# Designing a minibinder for a nuclear transport factor 2 family protein

The target is a nuclear transport factor 2 family protein from Alphaproteobacteria, possibly a single domain of it. Its site spans helices, strands and loops, mixing aromatic and aliphatic side chains with charged ones.

Target sequence: MLWPPRPVSPRHPLSPIGAPAPDPEAVMKSKAEILQSVIDVWCKDQDIDAVLEHLTEDVVWHYSAITQPPKVGHAGAREFLTAYKAKVRNPNWRIFRMAEAGNALFVEGVDSFDTADGHHVSVPYMGILEFEGERISAWRDYFDRGVADRGATGEALPDYALPLLDRKPVLSAS

The starting binder has 65 residues and three helices: MFTDEDRARLHAQKAANRERLEEDEASGLEDSFLGRLFRSFLNRRSNDSDYDALEAVLERRSRRA

Predicted starting complex, target first:
């Protein structure tokens, strides 16, 4: 006489709360996913503390190519982000192209925002982000400062540049 | 490898950049949008702090290489 053949296993995957199939997102986030998270916390809330959580404690941030010394660590990044937050409204940070090379993510994008006196500024740029694990350890931004400064006086981008902004971004605020 | 010569070079750059910031402030070269943005956090104290932090990072990272 056989005892019950096996434990009841209603392991139909519709089980809701307790034990879904392993979430494939439990693996380490991609570089693009990490950058998307930074874009979201910056564009939605300008949440400096949330941005810092994506940076290593020893991050080196070249926020303006070689025109200034880099900001270093969370204290340096906070100084930059605090000043940036004070000067810009409605940030709209979009990425149009990306490429990975080793621990680095190369991006082409545009940083758009409004000034306090009502000018809309769009600054095309390229950037390089280097990663240690899921955190950014080096960040290099390359852009033309004159474009930003002229835009802040109300000067529109030249017509030949506008198609660059008309592309469908691969990353933007969700 | 982060050497004594690298350290001396950074210390010289720190002093030179401190002078540049003071000269730019005195000359009014910060009258553009980005110029005013950057100048809000580039002062003597922040300059020294930035360079001290950079030195520590470069030294630490050279020990990991």
């Amino acid at each position: 006489m056989l005892w019950p053949p096996r434990p009841v296993s209603p392991r139909h995957p519709l089980s809701p709360i307790g034990a879904p199939a392993p979430d494939p997102e439990a693996v380490m986030k991609s570089k693009a996913e990490i950058l998307q998270s930074v874009i979201d916390v910056w564009c939605k809330d300008q949440d400096i503390d949330a941005v810092l959580e994506h940076l290593t404690e020893d991050v080196v941030w070249h926020y303006s190519a070689i025109t200034q010394p880099p900001k270093v660590g969370h204290a340096g990044a906070r100084e930059f982000l605090t000043a940036y937050k004070a000067k810009v409204r409605n940030p709209n940070w979009r990425i149009f192209r990306m490429a990975e090379a080793g621990n680095a993510l190369f991006v082409e994008g545009v940083d758009s925002f409004d000034t306090a006196d009502g000018h809309h500024v769009s600054v095309p740029y390229m950037g390089i982000l280097e990663f240690e694990g899921e955190r950014i350890s080096a960040w290099r931004d390359y852009f033309d400062r004159g474009v930003a400064d002229r835009g802040a006086t109300g000067e529109a981008l030249p017509d030949y540049a506008l198609p660059l902004l008309d592309r469908k971004p691969v990353l933007s605020a969700s | 490898m982060f050497t004594d010569e690298d350290r001396a070079r950074l210390h010289a750059q720190k002093a030179a950049n401190r002078e540049r910031l003071e000269e730019d402030e005195a000359s009014g070269l910060e009258d553009s949008f980005l110029g005013r943005l950057f100048r809000s956090f580039l002062n003597r104290r922040s300059n020294d702090s930035d360079y001290d932090a950079l030195e520590a990072v470069l030294e630490r990272r050279s020990r990991r290489a």

All structures and outcomes here are computed predictions, with nothing measured experimentally. Each design is made from, and compared with, the current lead, meaning the best design so far. Residues belong to the binder unless identified as the target's.

## Helix 2 and its approach

Design 1. Loop residue S32 hydrogen-bonds to target D149, while F33 in helix 2 lies against target K87, F113, T115 and A152. Which direction does binding move with S32→T and F33→N?

Result: Steeply downward, by prediction. T32 has no stable partner, and N33 only grazes target T153. Losing the aromatic ring may undo a hydrophobic anchor, though this pair cannot separate the two effects.

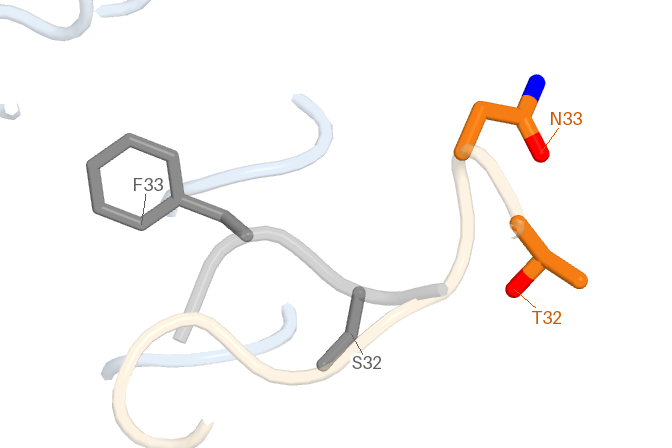
S32→T and F33→N, with the old binder overlaid on the new pose, old side chains gray and new ones orange; no target residue (blue in close-ups) is near enough to draw. Each close-up shows one of several predicted models, with close polar atoms joined by dashes; the text counts only contacts that most of the models share.

## Helix 3 and the preceding loop

Design 2. R64, at the end of helix 3, forms salt bridges with target D58 and E132. Should I expect R64→V to boost binding?

Result: No, expect little change. Valine keeps neither bridge, suggesting that these charge pairs near the chain's end contribute little.

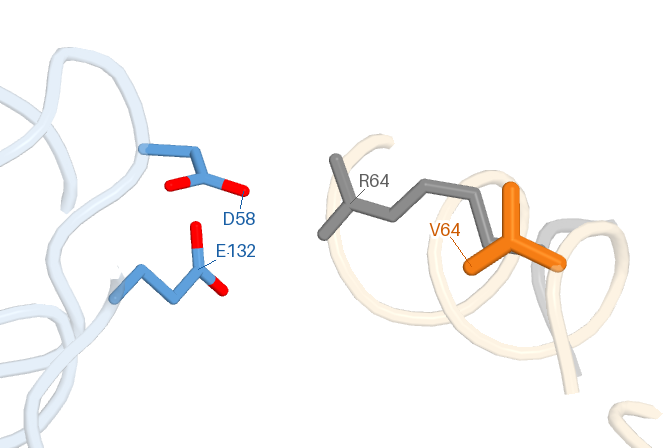
R64→V beside target D58 and E132.

Design 3. Loop residue F41 nestles among target Y63, K71, E79, F80 and A83, and V57 in helix 3 touches target D58 and V72. Does combining F41→L with V57→I hurt or help?

Result: It hurts predicted binding badly. The binder cannot be placed reliably, so there are no contacts to explain why.

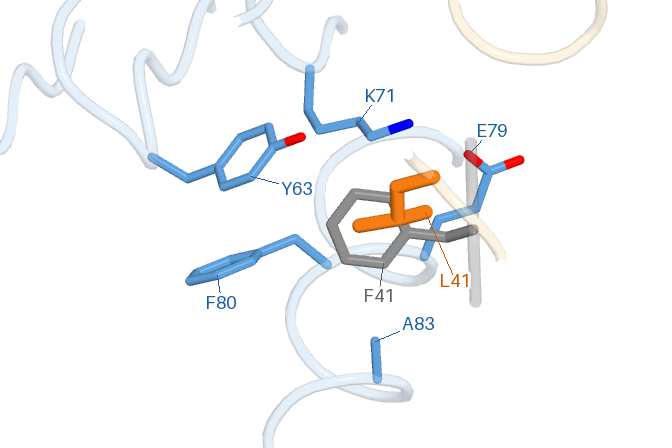
F41→L among target Y63, K71, E79, F80 and A83.

Design 4. Suppose R64→K replaces the arginine that bridges target D58 and E132. What happens to binding?

Result: Probably very little. Lysine retains the positive charge yet finds no lasting partner in the model, again suggesting that these bridges are dispensable.

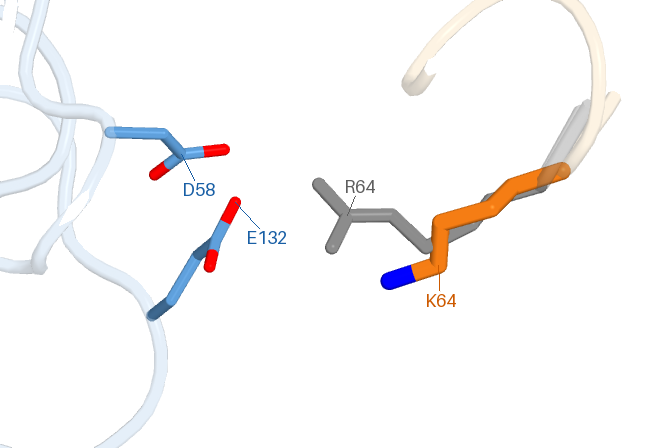
R64→K beside target D58 and E132.

Design 5. R61 in helix 3 forms a salt bridge with target D58 and hydrogen-bonds to the target backbone at D58 and S137. Does the R61→M variant lose affinity?

Result: Yes, a large loss is predicted, and the binder's placement becomes uncertain. Methionine is long but lacks arginine's charge and hydrogen-bond donors, which probably fasten this helix to the target.

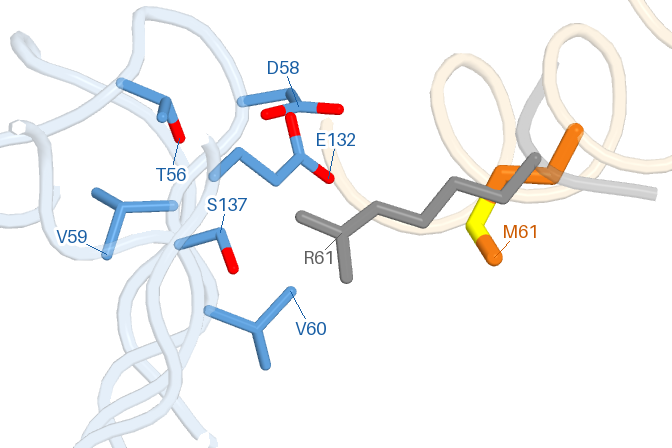
R61→M overlaid on the earlier pose, with target T56, D58, V59, V60, E132 and S137.

Design 6. Besides its ring contacts, F41 makes a backbone hydrogen bond to target K71. Can I order F41→L alone without worrying about losing binding?

Result: Yes, binding is predicted to hold steady, though the current lead stays. Leucine loses the hydrogen bond but touches the same target residues, so aromaticity seems optional. Design 3's decline therefore points to V57→I or to the combination.

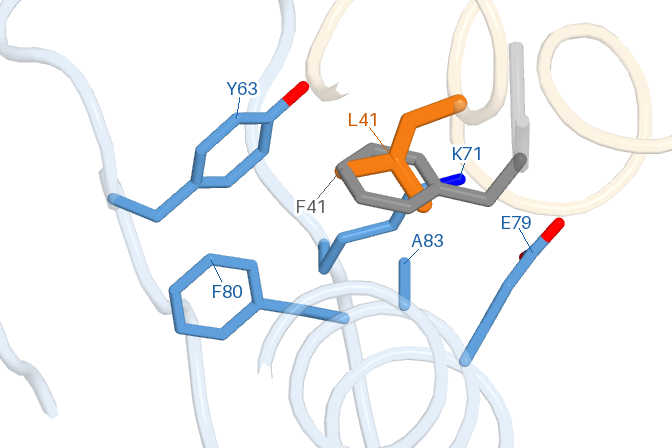
F41→L with target Y63, K71, E79, F80 and A83.

## Contacts along helices 1 and 2

Design 7. S32 rests against target D149 and hydrogen-bonds to it. Which way does binding move with S32→T alone?

Result: Upward in the prediction, and this becomes the current lead. Threonine keeps both interactions, while R20 gains a hydrogen bond to the backbone of target T67. The added methyl group may steady the loop entering helix 2. Design 1's loss now seems tied to F33→N, alone or in combination.

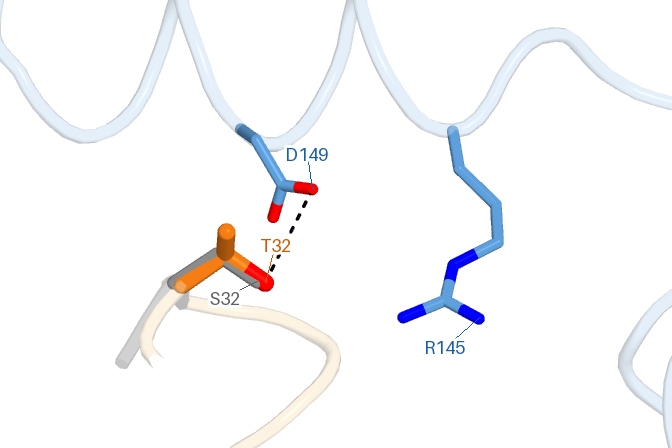
S32→T near target R145 and D149.

Design 8. R20 in helix 1 hydrogen-bonds to target Q68 and the backbone of target T67. Should I expect a boost from R20→V?

Result: No, expect a decline. Valine makes no persistent contact, probably because it is too short to reach this target loop and its side chain cannot donate hydrogen bonds.

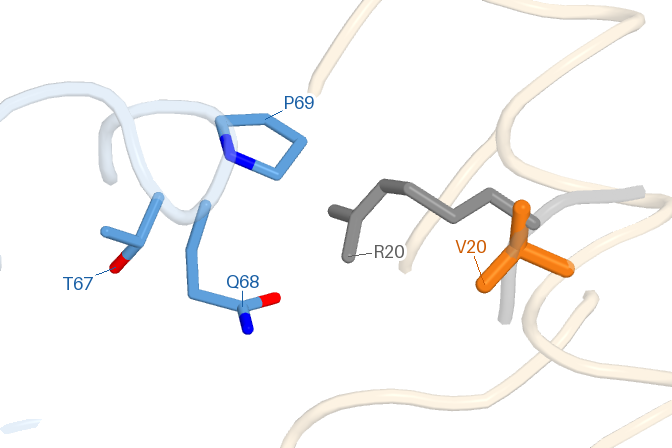
R20→V near target T67, Q68 and P69.

Design 9. L34 in helix 2 sits against target F143, R145, A148 and D149. Does L34→E help or hurt?

Result: It hurts severely in the model, leaving no trustworthy bound arrangement. The likely cost is burying a charge where leucine fits, close to the negatively charged target D149.

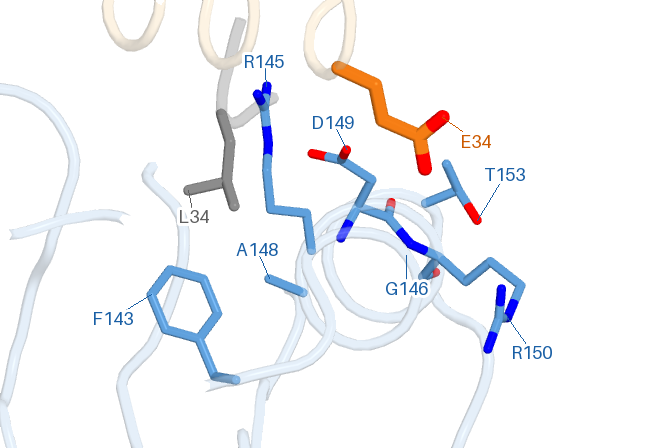
L34→E overlaid on the earlier pose, with target F143, R145, G146, A148, D149, R150 and T153.

## Across the binding face

Design 10. F41 occupies the patch around target Y63 and F80, and R61 holds target D58 and S137. Suppose F41→W and R61→K are introduced together: what happens?

Result: Binding is expected to weaken greatly. W41 contacts only target A83, and K61 just brushes target D58 and E132. Tryptophan may be too bulky, and lysine may not reproduce arginine's hydrogen bonds, but neither mutation is tested alone.

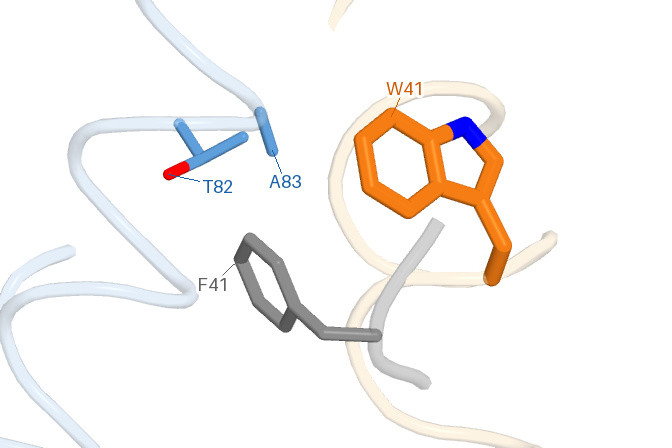
F41→W near target T82 and A83, with the old binder overlaid on the new pose.

Design 11. In the current lead, N17 of helix 1 only skims target P69. Does the N17→Q variant lose affinity?

Result: Yes, predicted affinity falls. Q17 meets target P69 and hydrogen-bonds to target Q68, but R20 loses its bond to that glutamine. E30 also parts from target R145, and L37 from target Y84. The longer side chain may gain local contacts by shifting the wider interface.

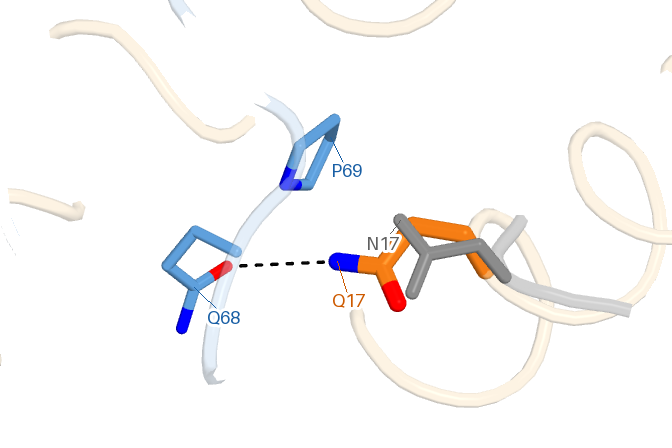
N17→Q beside target Q68 and P69.

Design 12. S27 in helix 1 has no regular target contact, while loop residue E30 forms a salt bridge with target R145. Can I order S27→A with E30→L without risking binding?

Result: Yes, binding is predicted to improve, and both mutations join T32 in the current lead. Neither new residue holds onto the target. D50 gains contact with target P69, while R20, L37 and F38 lose target Q68, A83 and S64, respectively. These contacts do not explain the gain. Alanine may stabilize helix 1, but neither mutation can be credited separately.

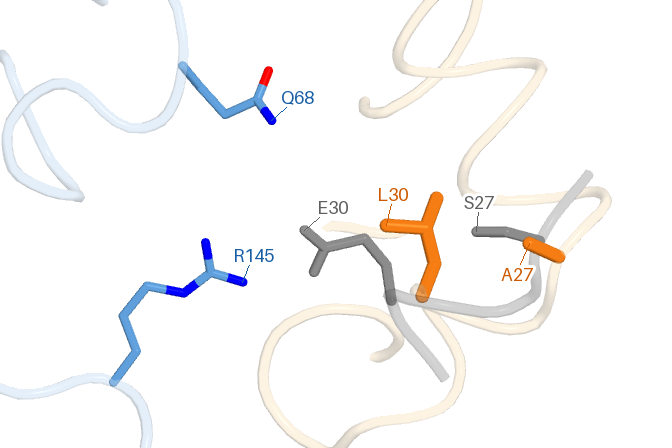
S27→A and E30→L with target Q68 and R145.

Design 13. F41 still lies by target Y63 and F80. D50 in helix 3 touches target P69 and forms a salt bridge with target K71, near the like-charged target E79. Where do F41→L and D50→A take binding?

Result: Far downward, as modelled. L41 keeps the same neighbours, but A50 retains only target P69, and R61 loses its bond to target S137. Since F41→L is tolerated in the starting binder, the missing bridge to target K71 is a plausible cause, though D50→A is never isolated.

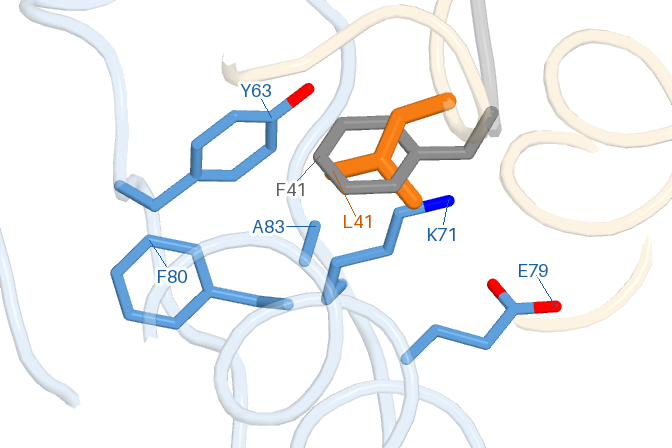
F41→L against target Y63, K71, E79, F80 and A83.

## Around helix 2

Design 14. L37 in helix 2 leans on target Y84 and K87, and Y51 in helix 3 on target P69. Should I expect L37→W with Y51→L to boost binding?

Result: No, expect a large decline. W37 adds target A83 and V88, and L51 keeps target P69, but hydrogen bonds from R20 to target T67 and S46 to target E79 disappear. Tryptophan's bulk may displace the binder, or tyrosine's ring may suit the proline better than leucine does.

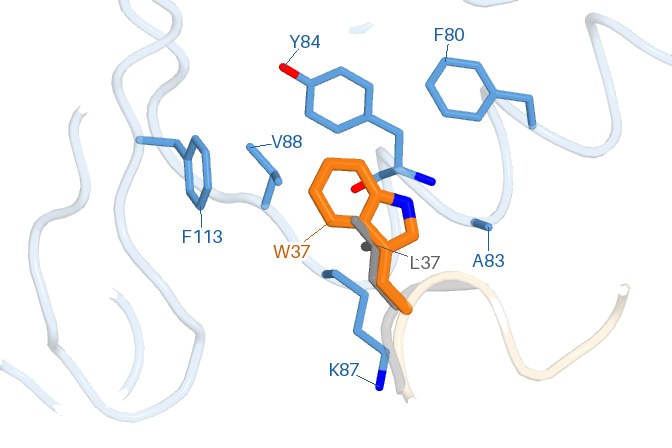
L37→W among target F80, A83, Y84, K87, V88 and F113.

Design 15. L21 in helix 1 lightly brushes target Q68, as R36 in helix 2 does target K87. Do L21→Q and R36→H together hurt or help?

Result: They greatly hurt computed binding. Both contacts stay marginal, while S46 loses its hydrogen bond to target E79 and R64 its bridge to target D58. The local contacts offer no explanation; an effect on the binder's own fold is possible.

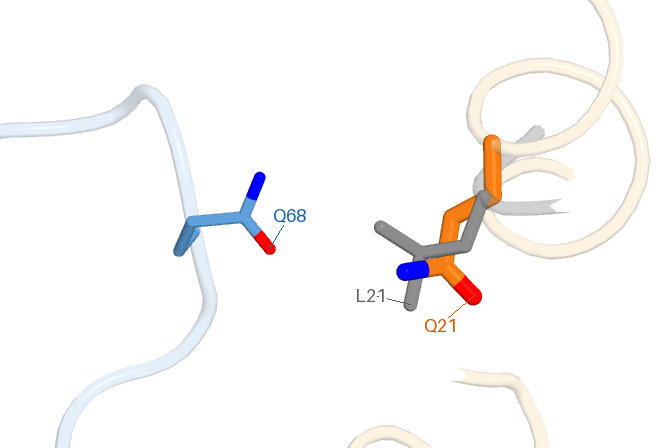
L21→Q near target Q68.

Design 16. T32 now rests on target D149 without a hydrogen bond. Suppose T32→S restores the original serine: what happens to binding?

Result: Little change is predicted, and the current lead keeps T32. Serine only grazes target D149, so threonine's earlier advantage seems to depend on the surrounding sequence.

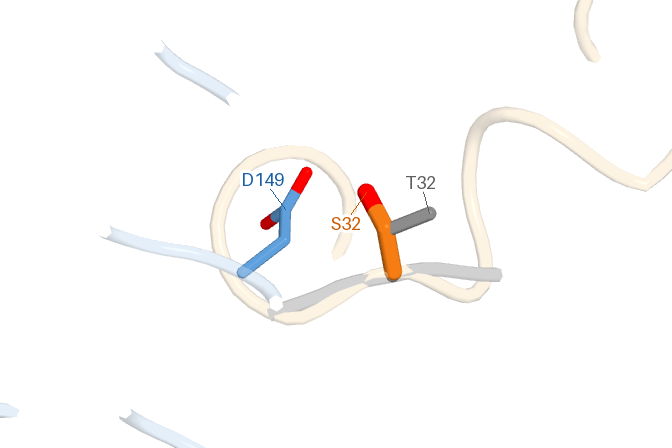
T32→S beside target D149.

Design 17. L37 contacts target Y84 and K87. Does the L37→I variant lose affinity?

Result: Yes, modelled affinity drops, although isoleucine keeps both partners and adds target A83. Branching next to the backbone may suit the helix less well. As with tryptophan here, touching more residues need not mean fitting better.

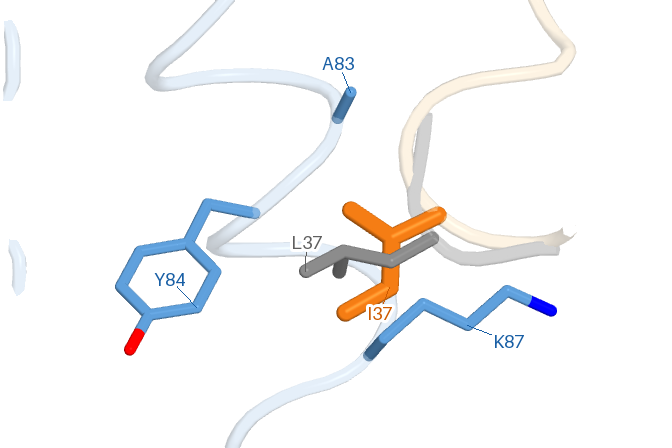
L37→I against target A83, Y84 and K87.

## The whole interface

Design 12 is the best overall. It carries S27→A, E30→L and S32→T, and is predicted to bind far better than the starting binder.

Final sequence: MFTDEDRARLHAQKAANRERLEEDEAAGLLDTFLGRLFRSFLNRRSNDSDYDALEAVLERRSRRA

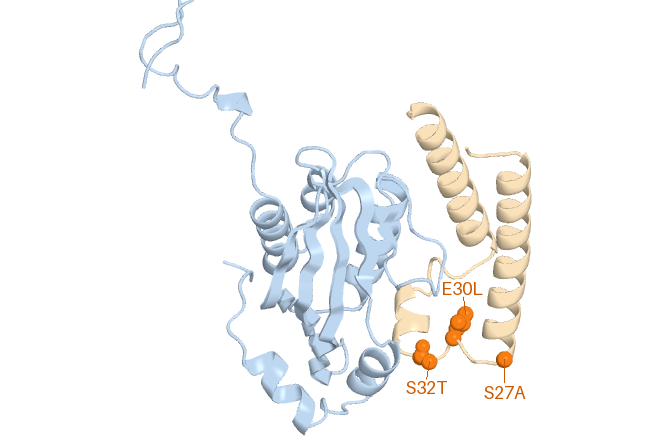
The final complex, with the target pale blue, the binder pale orange and the side chains of A27, L30 and T32 as orange spheres.

The predictions favor a hydrophobic centre: F33 against target F113 and A152, L34 by target A148, and L37 on target Y84. Leucine is preferred to isoleucine at position 37. F38, never varied, joins F41 against target Y63 and F80. Leucine can replace F41 as a single mutation, but both pairs containing it fare much worse.

Around that centre, they favor arginine at position 20 for the target loop at T67, and at 61 for target D58 and S137. Aspartate at 50, facing target K71, is probably worth keeping. Position 32 accepts threonine or serine once A27 and L30 are present, and position 64 tolerates valine or lysine.

They disfavor a negative charge at 34, nonpolar replacements for R20 or R61, and glutamine at 17. Asparagine at 33, tryptophan at 37 or 41, isoleucine at 57, and L21→Q with R36→H also look risky, though that evidence comes only from paired mutations.